Redesigning a nanobody against a Nocardioides response regulator

The target is a response regulator transcription factor from Nocardioides, or possibly one domain of it.

Target sequence: MTCTRVTSIQSRRPPHPGNLTDREHQVVALIARGCSNHEIAGQLYLSINSVKTYIRSAYRKIGVTRRTQAVIWAIAHDVNENGADQATG

Starting nanobody, numbered sequentially along the chain: QVQLQESGGGLVQAGGSLRLSCAASGTSDRINAAGWYRQAPGKERELVAGINSRGRAIYADSVKSRFTISRDNAKNTVYLQMNSLKPEDTAVYYCAAVFDKYSKKEYWGQGTQVTVSS

Every structure and binding outcome here is computed, and none is measured.

What does K104E do in the nanobody's CDR3? Prediction: the variant is far inferior by the score to its parent, the starting design. Lys104 rests against the target's loop residue Gly63, and with glutamate there the model cannot place the nanobody reliably. Negative charge may be unwelcome beside this loop.

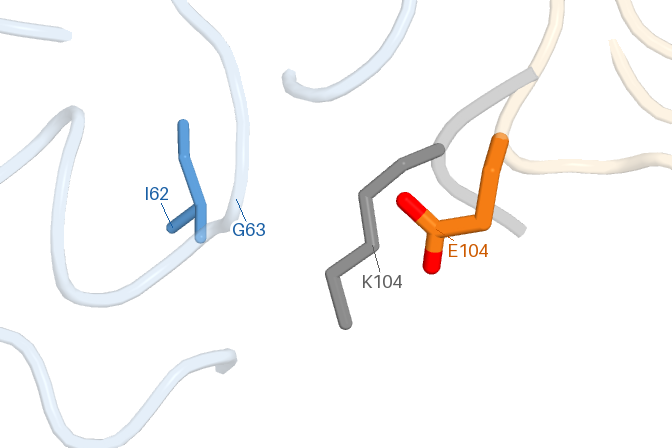
K104E near the target's Ile62 and Gly63, with the old side chain gray, the new one orange and target residues blue. Only one of the repeated predictions is pictured each time, with dashes for its possible hydrogen bonds; some don't hold up in repeat predictions, and the text doesn't count them.

How does N52L fare in CDR2? Prediction: by the score, it is far inferior to the parent. Asn52 lies against the target's Ile75 and hydrogen-bonds to its backbone. Leucine is similar in size but lacks the amide for that bond, which may explain why no dependable binding mode emerges.

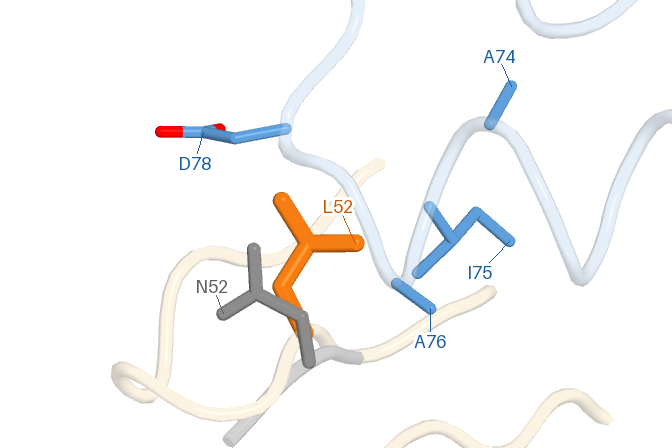
N52L laid onto the parent's pose, near the target's Ile75, Ala76 and Asp78.

What about E106R in CDR3? Prediction: the score marks it as inferior. Glu106 forms a salt bridge with the target's Arg66, and both hydrogen-bonds to and presses against its Gln69. Arginine only grazes the target's Val64, Gln69, Ile72 and Trp73, apparently giving up those interactions without a firm replacement.

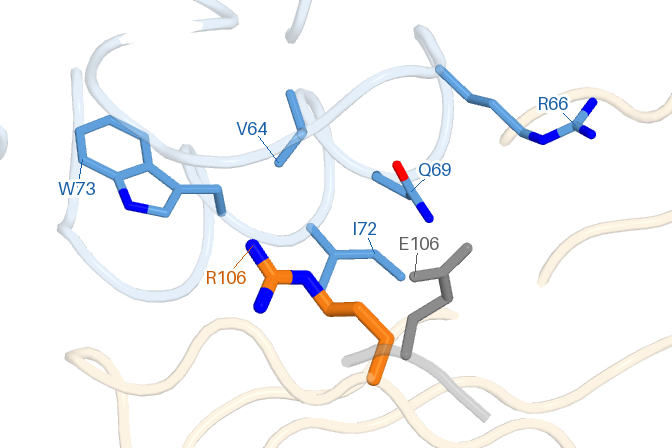
E106R among the target's Val64, Arg66, Gln69, Ile72 and Trp73.

What happens with K104R and E106D together? Prediction: variant and parent are about level by the score. Arg104 stays against the target's Gly63 and adds a hydrogen bond to its backbone, while its own backbone bonds to the target's Gln69. The shorter Asp106 keeps the bridge to the target's Arg66 but loses Gln69. Gains and losses may cancel.

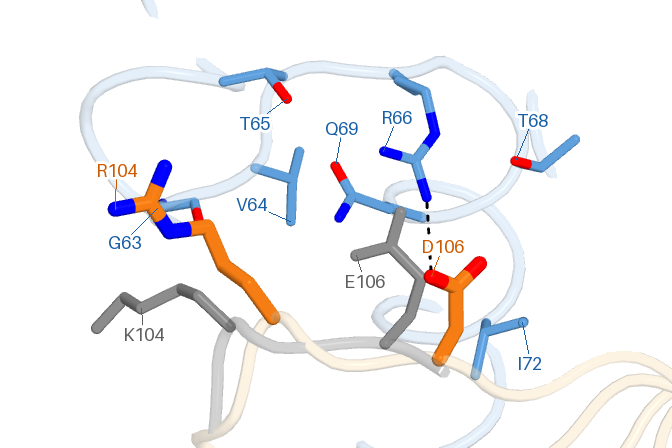
E106D and K104R beside the target's Gly63, Arg66 and Gln69.

How do A33L in CDR1 and R56L in CDR2 work out? Prediction: this pair is far inferior by the score. In the parent, Ala33 fits against the target's Ile75 and Ala76, and Arg56 pairs with its Asp78. The variant has no trustworthy placement. Crowding at 33 or the loss of a polar partner at 56 could each be responsible.

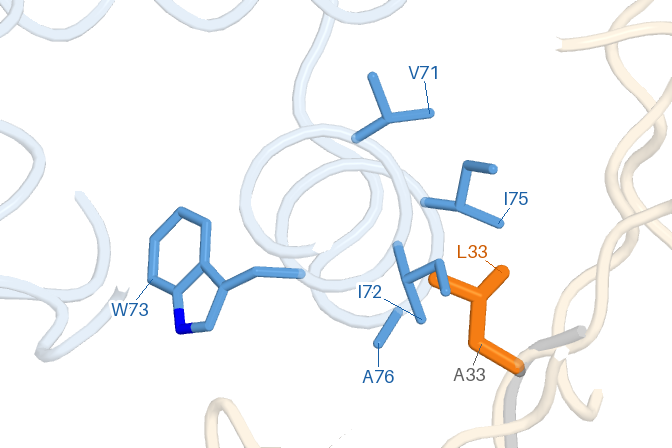
A33L laid onto the parent's pose, near the target's Ile72, Ile75 and Ala76.

Does A97V in CDR3 matter? Prediction: the score is essentially unchanged. Ala97 only brushes the target's Ile72, and valine makes no lasting contact, so this position seems peripheral. The parent remains the starting design.

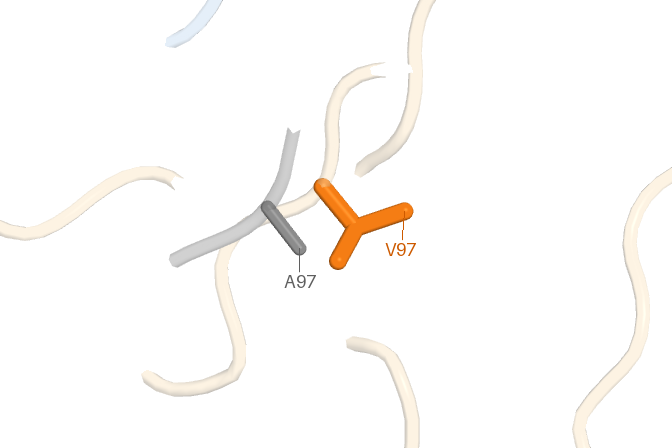
A97V, with no target residue close enough to be drawn.

What comes of E106Y? Prediction: it is superior by the score and becomes the parent. Tyrosine gives up the salt bridge to the target's Arg66 and the hydrogen bond to its Gln69, and lies against the helical residues Gln69 and Ile72. A broad ring covering this partly nonpolar surface appears to be worth more than the charge pair.

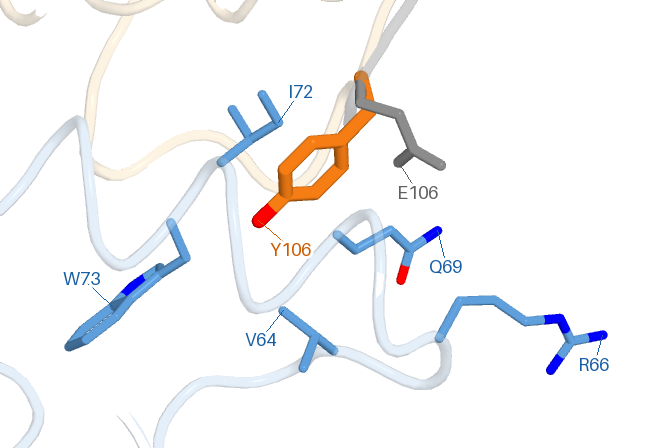
E106Y near the target's Arg66, Gln69 and Ile72.

How does CDR2 respond to G50D with I58A? Prediction: the result is far inferior by the score, and the model settles on no convincing complex. In the parent, Gly50 skims the target's Ile75 and Ile58 sits against it. The changes put a charge beside that hydrophobic residue and remove some of its cover, and either could hurt.

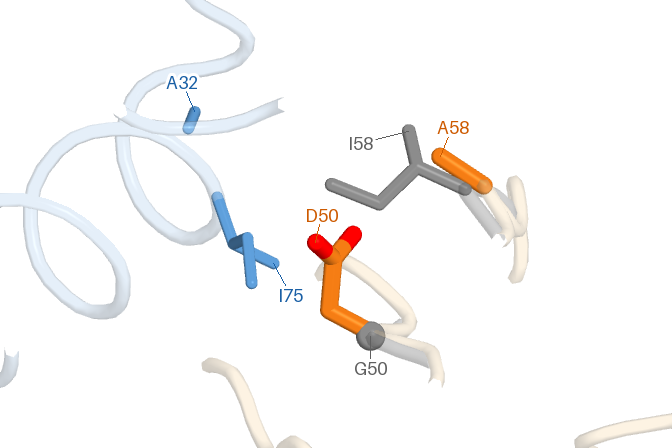
G50D and I58A laid onto the parent's pose, near the target's Ala32 and Ile75.

And I58A with Y106E? Prediction: this combination is inferior by the score. Neither new residue holds a steady contact, whereas Ile58 meets the target's Ile75 and Tyr106 its Gln69 and Ile72. The nanobody shifts, and its Ala33 also leaves Ile75. Losing two packing side chains at once probably loosens the modelled fit.

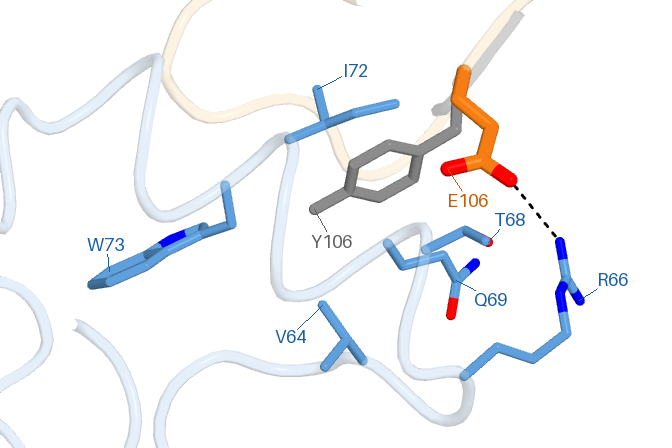
Y106E near the target's Arg66, Gln69 and Ile72.

What is the effect of R54K in CDR2? Prediction: the score barely distinguishes it from the parent. Lysine preserves arginine's salt bridge with the target's Asp78, so either positive side chain seems to serve. The change is not kept.

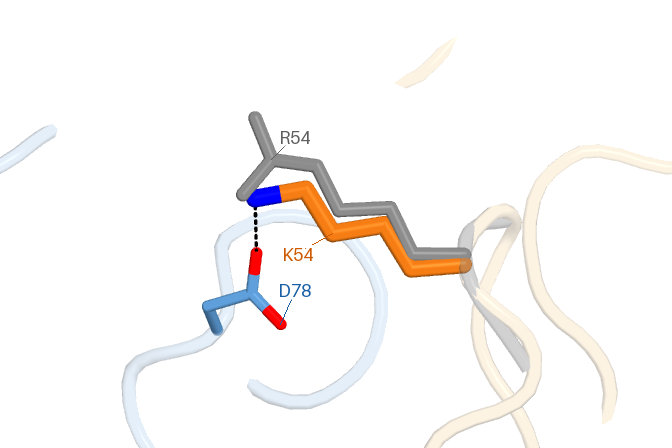
R54K beside the target's Asp78.

How does N52V turn out? Prediction: far inferior, by the score. In this parent, Asn52 touches the target's Ile75 and hydrogen-bonds to its Asp78. Valine, like leucine, leaves the binding mode uncertain, strengthening the inference that this site needs a hydrogen-bonding side chain.

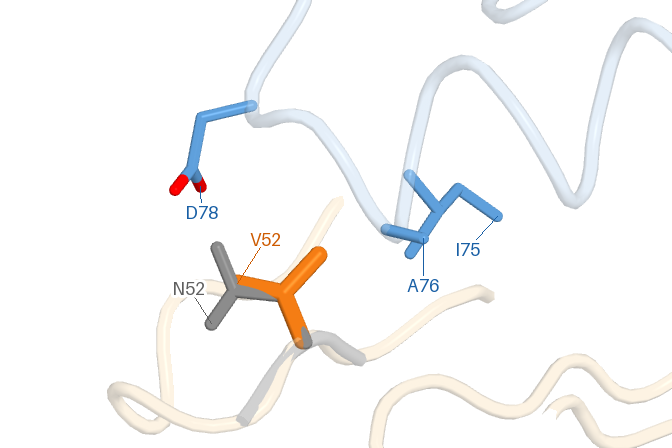
N52V laid onto the parent's pose, near the target's Ile75, Ala76 and Asp78.

What about K104N? Prediction: it is on a par with the parent by the score, and is not adopted. Asparagine rests on the target's Gly63 just as lysine does. Positive charge therefore looks optional, and the earlier trouble with glutamate may come from its negative charge.

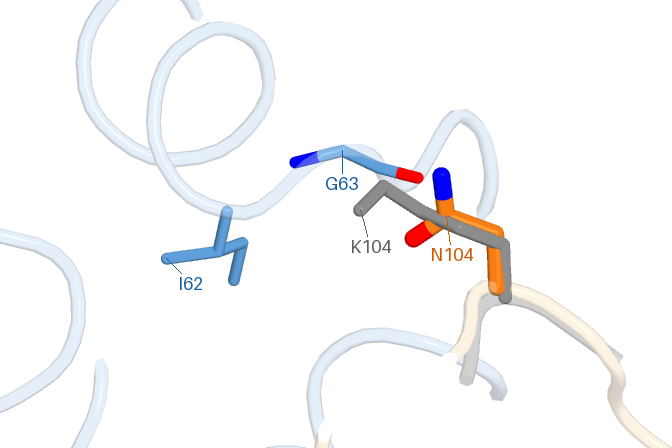
K104N near the target's Ile62 and Gly63.

What follows from R30S in CDR1 together with I58R? Prediction: the score rates this variant superior, and both changes pass into the parent. Position 30 has no steady target contact before or after. Arg58 keeps isoleucine's contact with the target's Ile75 and adds a hydrogen bond to the backbone of its Val79. A long nonpolar stem with a polar tip plausibly suits this junction of helix and loop, though neither change is tested alone.

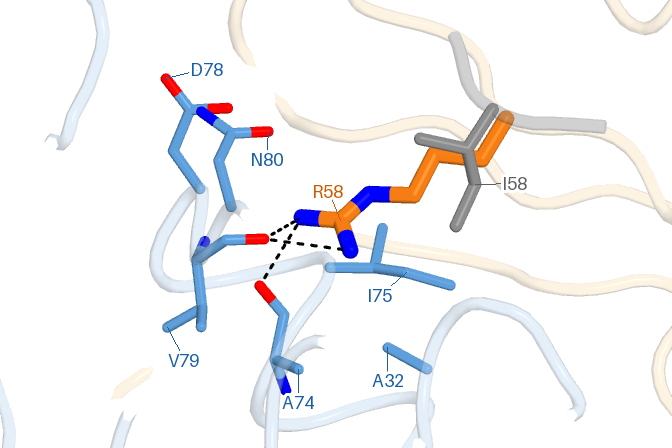
I58R near the target's Ala74, Ile75 and Val79.

How do I51L and N52S fare in CDR2? Prediction: they leave the variant inferior by the score. Position 51 scarcely reaches the target's Ile75 in either form. Ser52 still bonds to the target's Asp78 but loses asparagine's packing and backbone bond with Ile75, perhaps because it is too short. Elsewhere, the nanobody's Arg56 and Val98 release the target's Asp78 and Ile72, while its Asp61 and Lys101 pick up the target's Thr2 and Ala76, respectively.

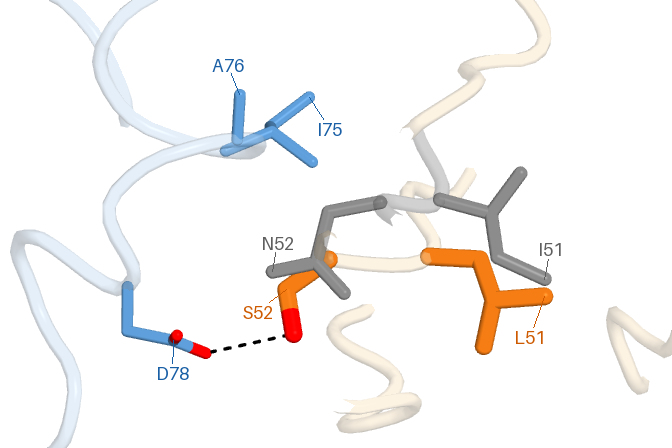
N52S and I51L near the target's Ile75, Ala76 and Asp78.

What do R56H in CDR2 and A96I in CDR3 bring? Prediction: the variant is superior by the score, and both are carried forward. His56 replaces a salt bridge to the target's Asp78 with a hydrogen bond and close packing. Ile96 meets the target's Ile72 as alanine does, but offers more hydrophobic surface. Either could account for the gain, which comes even though the nanobody's framework Tyr37 loses contact with Ile72 and its bond to the target's Thr68 backbone.

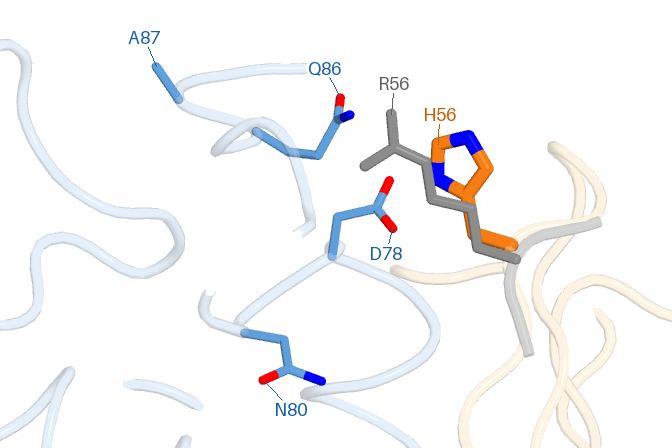
R56H near the target's Asp78 and Asn80.

How does R58A combine with Y106L? Prediction: by the score, the pair is far inferior. Arg58 covers the target's Ile75 and bonds to the backbone of its Ala74 and Val79, whereas alanine merely grazes its Asn80. Leu106 keeps tyrosine's contacts with the target's Gln69 and Ile72 and adds Thr68, and the nanobody's Ala33 gains Ile72. The contacts point toward the lost arginine, but the two effects are not separated.

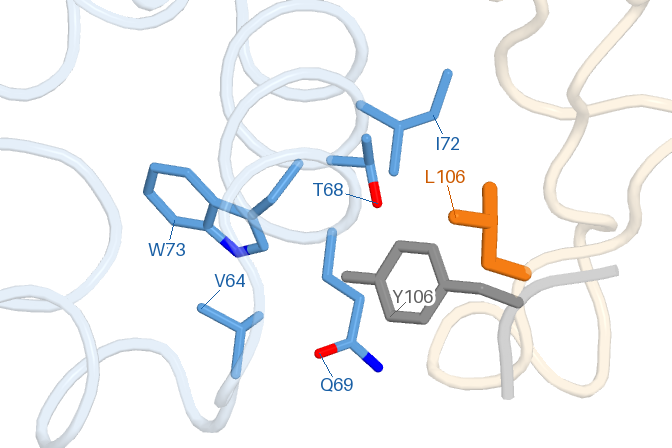
Y106L near the target's Thr68, Gln69 and Ile72.

And R58A with Y106V? Prediction: it is inferior by the score, so the parent stands. Ala58 has no stable contact, and the small Val106 holds the target's Gln69 but not its Ile72. The nanobody shifts, its Ala33 reaching the target's Ile72 and its Lys101 leaving the target's His77. The contacts do not explain why the setback is smaller than with leucine.

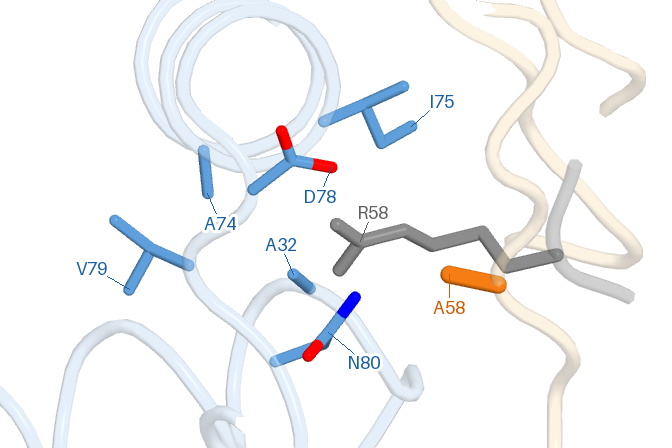
R58A near the target's Ala74, Ile75 and Val79.

The best design overall carries R30S, R56H, I58R, A96I and E106Y. It is far superior to the start by the score, with a confidently predicted interface.

Final sequence: QVQLQESGGGLVQAGGSLRLSCAASGTSDSINAAGWYRQAPGKERELVAGINSRGHARYADSVKSRFTISRDNAKNTVYLQMNSLKPEDTAVYYCIAVFDKYSKKYYWGQGTQVTVSS

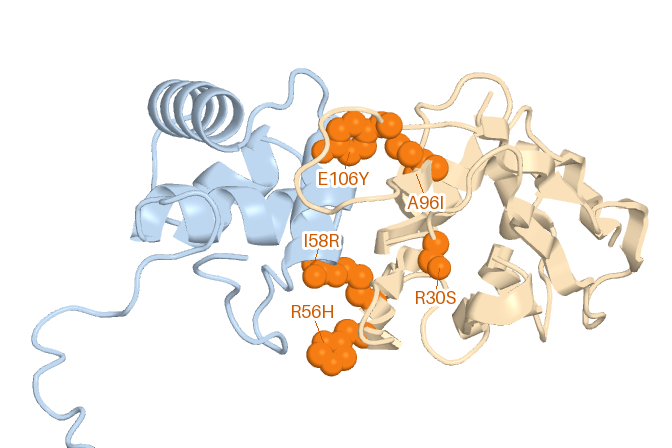
The whole final complex, with the target pale blue, the nanobody pale orange and side chains that differ from the start as orange spheres.

For this target, the predictions favor covering the helical surface from Thr68 to His77 with nonpolar and aromatic side chains. The nanobody's Tyr106 lies over the target's Gln69 and Ile72, with Ile96 and Val98 also on Ile72. From the framework, Tyr37 and Trp108 meet the target's Thr68 and Leu47 its Val71. The nanobody's Ala33 and Lys101 contact the target's Ala76 and His77, and its Asp61 forms a salt bridge with the target's Arg33.

Where that helix ends, the predictions favor side chains that both pack and hydrogen-bond: Asn52 at the target's Ile75 and Asp78, His56 at Asp78, and Arg58 across Ile75 to the backbone of Ala74 and Val79. They argue against leucine or valine at nanobody position 52, glutamate at 104 and arginine at 106. Shrinking 58 to alanine, shortening 52 to serine, enlarging 33 and putting a charge at 50 also look risky, although each appears only alongside another change.